Biochemist: The target is aspartyl-tRNA synthetase from Aureimonas: MSDGGEVPAGVHKALMFPSVSLRRSLLSALALLTLASHAEAQTPAAAATRPESAMPAAAEEGQDPDMSRKLPLPRFVSLKSARVNLRVGPGKDYAVSWLFTKPGLPVEIIQEYDLWRRIRDADGTEGWVYHSLLSGERTALAAPWLKSKKGALVTVHRSAAADSSVVAEMEPGVVAKVRECSFSWCEVEAGGRRGFVSQNEMWGVYPDERF

The starting design is a 64-residue minibinder: QNDEGLPPDERRDRAFEREQLREADQLELVPAELVEYIIRLYDEDVDPDGVVIIRTLPNKLLVR

The two are predicted to dock like this:
Amino acid sequence: MSDGGEVPAGVHKALMFPSVSLRRSLLSALALLTLASHAEAQTPAAAATRPESAMPAAAEEGQDPDMSRKLPLPRFVSLKSARVNLRVGPGKDYAVSWLFTKPGLPVEIIQEYDLWRRIRDADGTEGWVYHSLLSGERTALAAPWLKSKKGALVTVHRSAAADSSVVAEMEPGVVAKVRECSFSWCEVEAGGRRGFVSQNEMWGVYPDERF
Amino acid sequence: QNDEGLPPDERRDRAFEREQLREADQLELVPAELVEYIIRLYDEDVDPDGVVIIRTLPNKLLVR
């Protein structure tokens, strides 16, 4: 299922389920929300800088199928589920501060503790996620730093060249599967479309990363 | 017999994942975040002149 302009079925059910009458109380919620404020610190999320030794993430000795055992930190991974609790500490007794709602969302593991991973997302938000909710599948966000700019779009090109034709446009924040990156371009899949996006227009790949 | 054929580590992980989902269903979300998400669900796609525009929804919702 593409993460593009359609709602994944899991996200639909997850979000509508917490309040059975959410739709019918929308008018009431809007009246209550006219004065509600949530100050959110917007951290400019630059392309992540990563130690050189992490570039070719090959499986170690081959006796350990657990890809996280010998893998470098930091590293990009993705969420397996449309509902992932982000906790303030490494354990199930720690409070949940955010609910992630996008399957395949890229996040950066910055610390490991037992069965828990400390992650950082494109907004600079950090917290702890249970290890099995993370996947080594590579994804990236289309220019999330542009999400406040009206009309901003990221072009998916037919080939790895800025002058090649347009396959599709992505809103800032679209999740794309990353199939391959080299020479400042990534081959991606989003919204059922395959094409190429300039590496510097994505969050979820390191500078000059190849794979 | 869903999990009974799995190794202990995998059984633990599957059980935690199910508990995590049940917990997520009970979270009290900040209403403004939820209203914004619902508004985005009903937005129409824009397809000017045959160019497909891929849209997205918010990545995460704040818990109270």

How does it sit?

Structural biologist: Structures and outcomes here are all computed, not measured. The binder's helix lies against target N85 and Y130 to S132. Its second strand pairs with the target backbone at E169 and E171, and its tail runs along target S97 to T101.

Biochemist: Take binder L to Y at position 27 and Y to W at position 42.

Structural biologist: Loop residue L27 rests on target V96 and L99, while Y42, in the first strand, has no steady partner. The pair is predicted to be strongly deleterious, so the start remains our reference, the design to beat. Y27 adds a hydrogen bond to target N85 and W42 grazes target A14, but the binder shifts and its Q20 loses a backbone bond to N85. The extra bulk may unseat the helix.

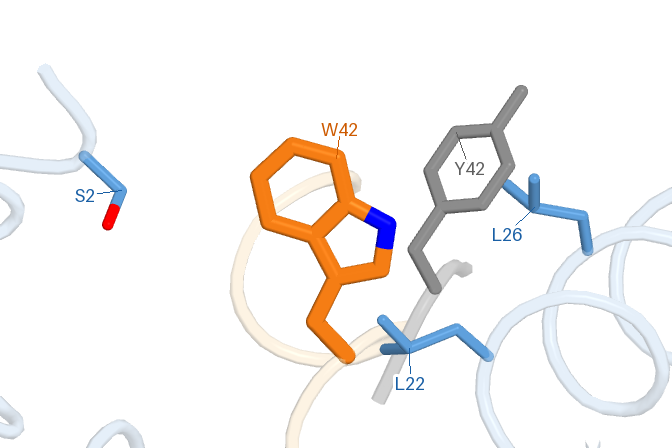
Y to W at position 42 near target L22 and L26, with the old binder overlaid on the new pose; old side chains are gray, new ones orange and target residues blue. These views use one predicted model apiece and draw its polar contacts as dashes; the text counts only contacts that most of the models share.

Biochemist: What about D to R at position 9 and N to D at position 59?

Structural biologist: D9, in the helix, has no regular contact. Loop residue N59 hydrogen-bonds to target T101 and K102 and touches L105. This variant is predicted to bind better and becomes the reference. R9 finds no steady partner, while D59 forms a salt bridge with K102. That may outweigh repulsion from nearby target D123, though neither change is isolated.

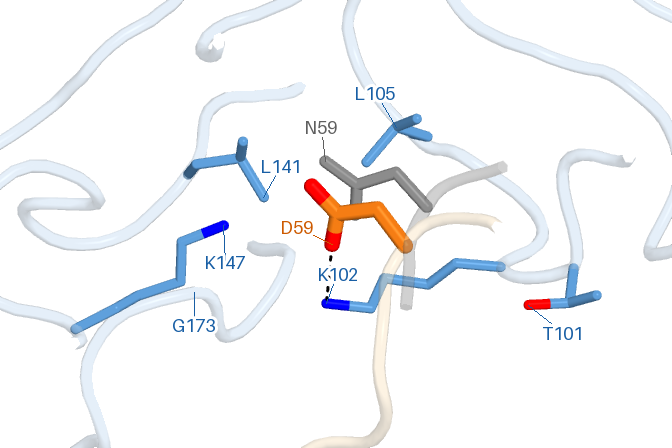
N to D at position 59, beside target T101, K102 and L105.

Biochemist: And R to A at position 55 with K to Y at position 60?

Structural biologist: Both strand residues make salt bridges, R55 with target E171 and K60 with target D121 and D123. K60 also lies against target W98, F100 and T125. Predicted binding is much worse. A55 hardly reaches E171, and Y60 keeps the aromatic contacts but only hydrogen-bonds to D123. Removing positive charge opposite these acids is the likely cost.

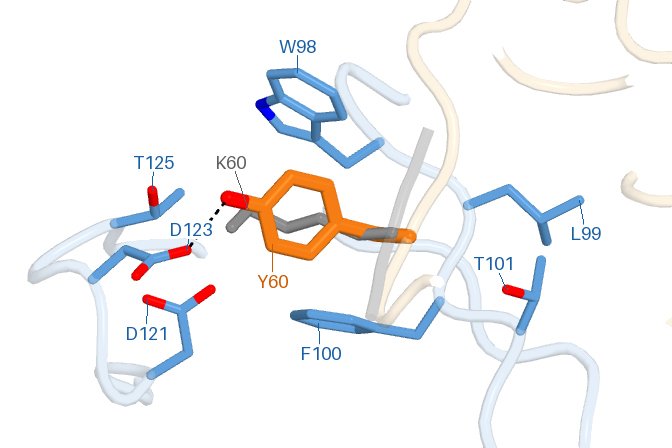
K to Y at position 60, among target W98, F100, D121 and D123.

Biochemist: Consider F to N at position 16, Q to F at position 26 and V to N at position 52.

Structural biologist: Helix residue F16 nestles against target K92, W116 and Y130, and Q26 has no lasting contact. V52 pairs with target E169 and touches R193. The combination is predicted to be severely deleterious, with no reliable placement of the binder. A small polar asparagine probably cannot replace F16's aromatic packing, but the other changes may contribute.

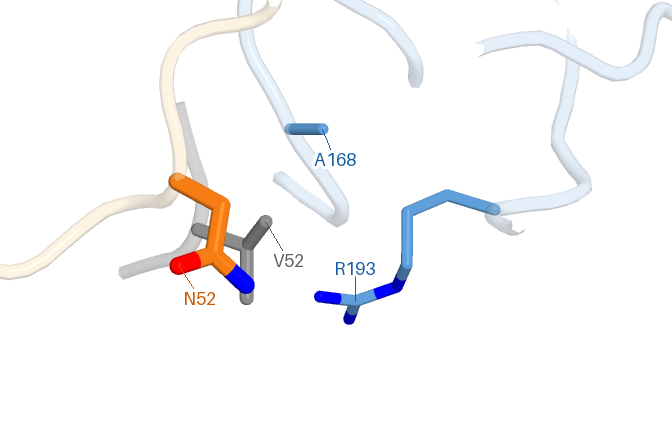
V to N at position 52, near target A168 and R193.

Biochemist: How about A to S at position 24 and D to E at position 59?

Structural biologist: A24, in the helix, brushes target R83, N85 and L99, and D59 bridges to target K102. The variant is predicted to bind worse. S24 leans on R83. E59 keeps the bridge and adds one to target K147, but approaches acidic D121 as well as D123, which may offset the gain.

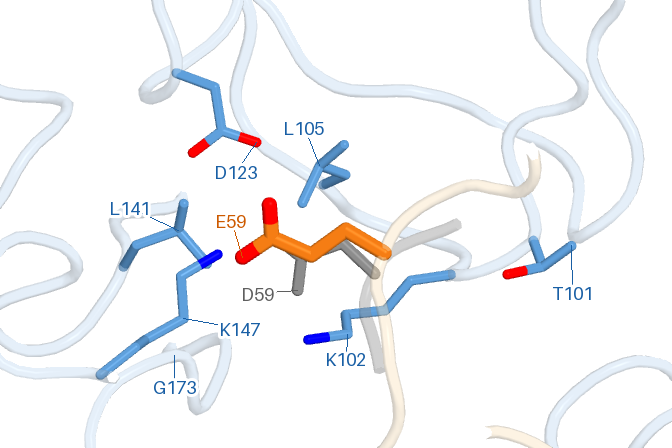
D to E at position 59, with target K102, D123 and K147.

Biochemist: Suppose we combine D to F at position 13, P to E at position 31 and V to I at position 63.

Structural biologist: Helix residue D13 hydrogen-bonds to target Y130 and H131. P31 is a loop residue without a steady partner, and V63 contacts target V96 to W98. Together they are predicted to be highly deleterious, and no trustworthy pose emerges. Phenylalanine cannot make aspartate's side-chain hydrogen bonds, which is one possible cause.

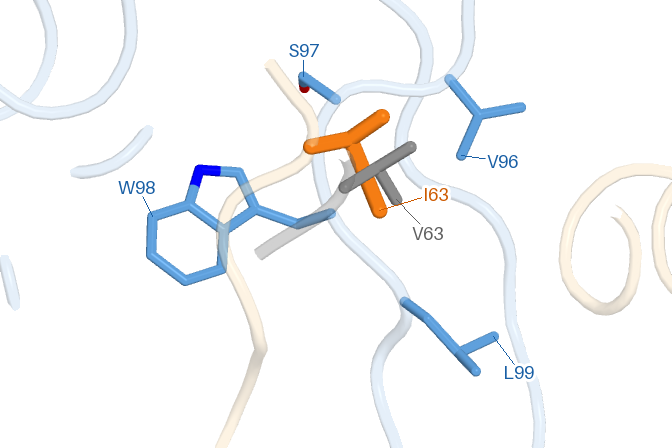
V to I at position 63, overlaid on the earlier pose beside target V96, S97 and W98.

Biochemist: What of L to E at position 34 and D to N at position 59?

Structural biologist: Loop residue L34 has no consistent contact, while D59 has its bridge to target K102. The predicted effect is deleterious. E34 skims target R23, and N59 trades the bridge for a hydrogen bond, perhaps a weaker hold.

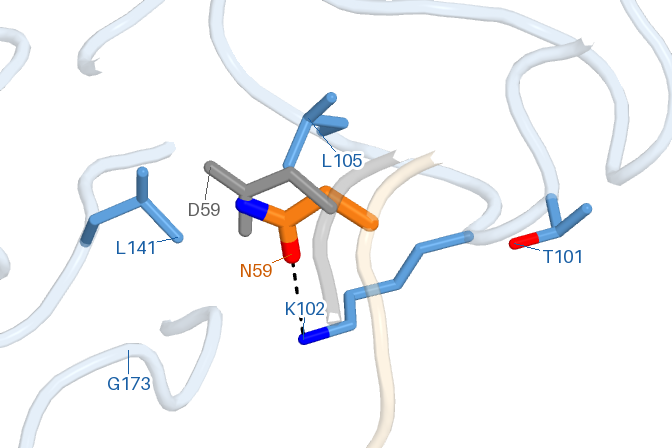
D to N at position 59 near target T101 and K102, with the old binder overlaid on the new pose.

Biochemist: And D to N at position 59 with L to T at position 41?

Structural biologist: D59 starts from the same bridge, and L41, in the first strand, just reaches target A14. This pair is also predicted to bind worse. T41 loses that touch, and N59 again only hydrogen-bonds to K102. The shared change suggests the charge helps in this reference.

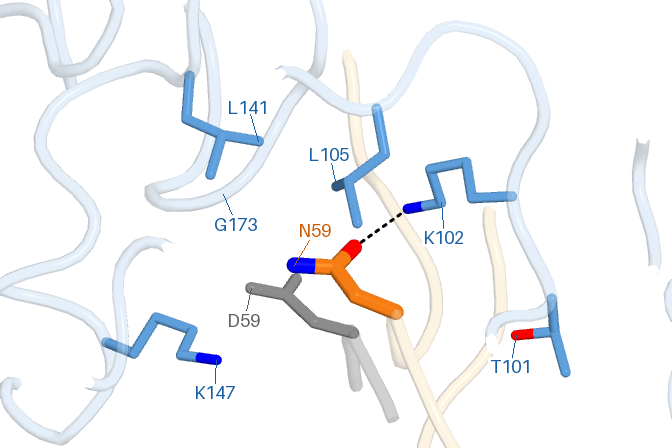
D to N at position 59, with target T101, K102 and L105.

Biochemist: Take E to P at position 23 and Y to F at position 37.

Structural biologist: Helix residue E23 forms a salt bridge with target R87, and strand residue Y37 touches target T101. Binding is predicted to be far worse, with no dependable pose. Proline removes the charge and tends to break helices, so it is the likelier cause.

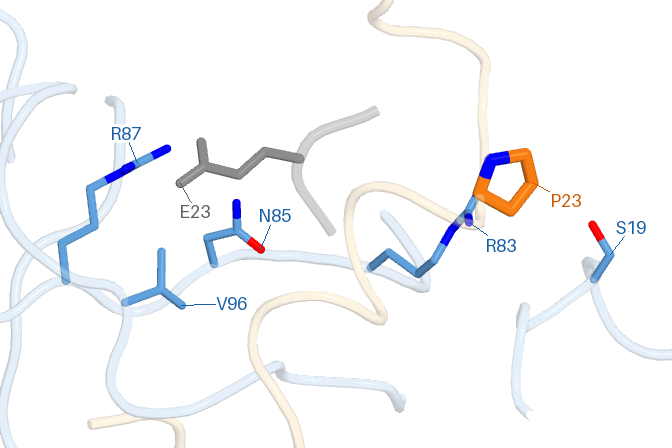
E to P at position 23, overlaid on the earlier pose near target N85 and R87.

Biochemist: What about E to W at position 19 and L to P at position 34?

Structural biologist: Neither E19 in the helix nor L34 in the loop contacts the target steadily. The pair is predicted to be beneficial and gives a new reference. W19 lies against target K92, whose long side chain suits an aromatic ring. P34 has no steady partner but may reshape the loop. Binder V52 and I54 release the backbone of target E169, while binder Y37 gains target P172 and G173, so the benefit could come from either rearrangement or direct packing.

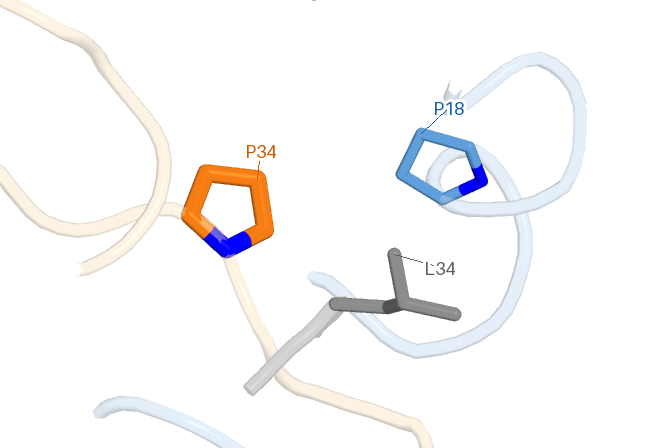
L to P at position 34 near target P18, with the old binder overlaid on the new pose.

Biochemist: And L to Y at position 29 with I to H at position 39?

Structural biologist: Loop residue L29 touches target L99, and strand residue I39 now sits on target M170, V174 and A190. The changes are predicted to be strongly deleterious, leaving the pose uncertain. These hydrophobic patches may suit aliphatic side chains better than rings with polar groups.

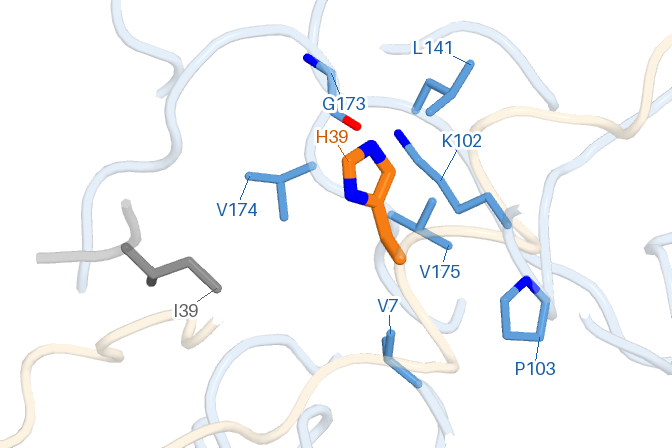
I to H at position 39, overlaid on the earlier pose near target G173 and V174.

Biochemist: Consider R to H at position 40 and L to V at position 62.

Structural biologist: In the first strand, R40 pairs with the backbone of target E169 and bridges to E171. L62, in the tail, rests on target W98. The variant is predicted to bind much worse. V62 keeps W98, but the pose differs, with H40 over at target A14 and L15. Losing arginine's reach and charge may dislodge the strand.

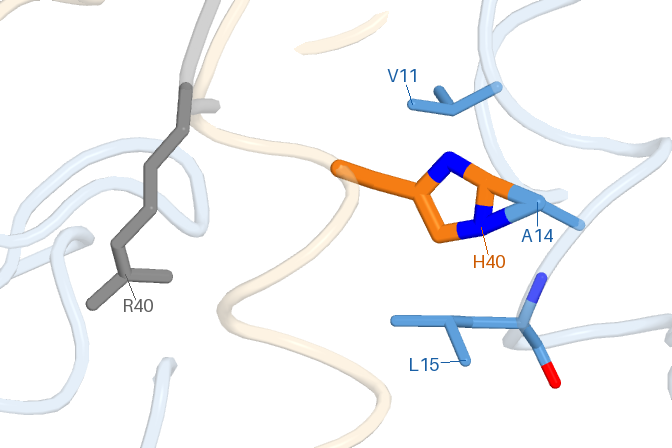
R to H at position 40 near target A14 and L15, with the old binder overlaid on the new pose.

Biochemist: How about E to D at position 28, I to T at position 38 and V to G at position 46?

Structural biologist: Loop residues E28 and V46 lack steady contacts. Strand residue I38 touches target E171 and bonds to it through the backbone. These changes are predicted to be beneficial and are carried into the reference. D28 and G46 remain unpartnered, while T38's hydroxyl adds a hydrogen bond to E171. Binder D49 also gains a salt bridge with target R193, and either contact could help.

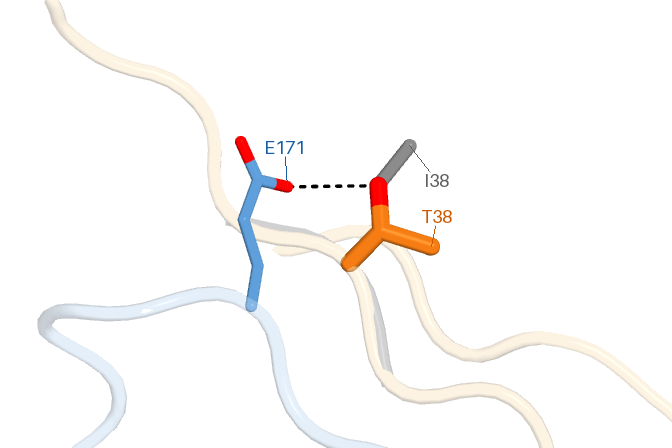
I to T at position 38 beside target E171, with the old binder overlaid on the new pose.

Biochemist: What of L to E at position 21, E to D at position 44 and L to R at position 62?

Structural biologist: Helix residue L21 leans on target R83, loop residue E44 grazes target R158, and L62 lies on target W98. The set is predicted to be neutral, so the reference stands. E21 and D44 form salt bridges with those arginines, and R62 keeps W98. Binder Q20 loses a hydrogen bond to target N85 and its contact with L133, possibly cancelling the gains.

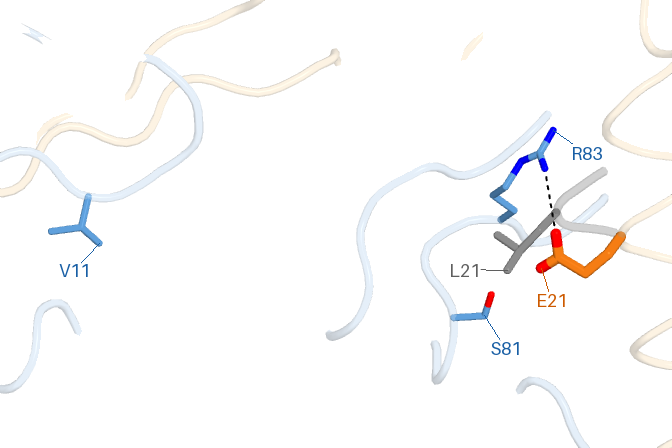
L to E at position 21, near target S81 and R83.

Biochemist: And R to E at position 12 with D to N at position 59?

Structural biologist: Helix residue R12 touches target L115 and hydrogen-bonds to Y130, while D59 bridges to target K102. Predicted binding is about the same, and the reference stays. E12 scarcely reaches Y130 and N59 loses the bridge. The contacts don't explain why this costs so little, but the charge at 59 appears not to be essential here.

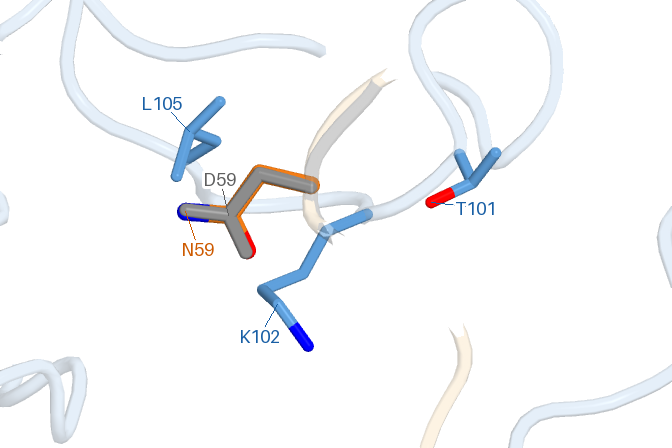
D to N at position 59 near target K102 and L105, with the old binder overlaid on the new pose.

Biochemist: Which design is best overall?

Structural biologist: The one carrying R9, W19, D28, P34, T38, G46 and D59: QNDEGLPPRERRDRAFERWQLREADQLDLVPAEPVEYTIRLYDEDGDPDGVVIIRTLPDKLLVR

It is predicted to bind far better than the start, with a confidently modelled interface. Its first strand now pairs with target V167, E169 and E171, and its R9 bridges to target D64.

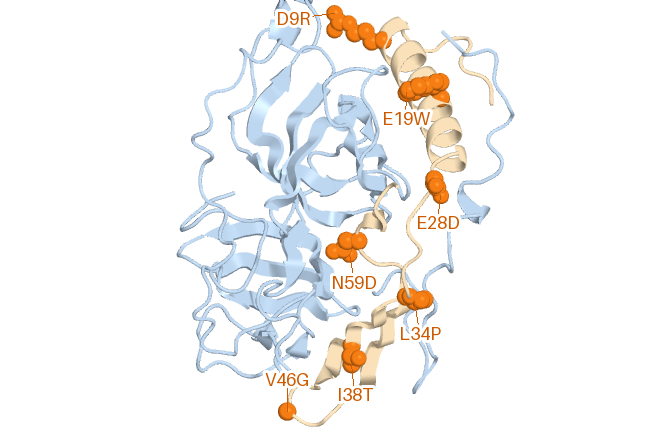
The final complex, with the target pale blue, the binder pale orange and side chains differing from the start as orange spheres.

Biochemist: So what does this target want from a binder?

Structural biologist: The predictions favor three contact regions, though changes always came in groups, so individual roles are inferred. The binder's helix needs aromatics at 16 and 19 against target K92, hydrogen-bonding D13 and Q20 at target Y130 and N85, and acidic E23 facing target R87. Aliphatic L27 and L29 follow it, covering target L99.

The first strand does best with a hydroxyl at 38 for target E171, hydrophobic I39 against target V174 and A190, and arginine at 40. In the tail, backbone pairing continues along the target, with a positive charge at 60 for target D121 and D123 and a mild preference for aspartate at 59 beside target K102.

The predictions argue against proline within the helix, polar replacements at hydrophobic contacts and larger rings at 27 or 29. They also suggest that an added salt bridge is worth little if it disturbs existing contacts.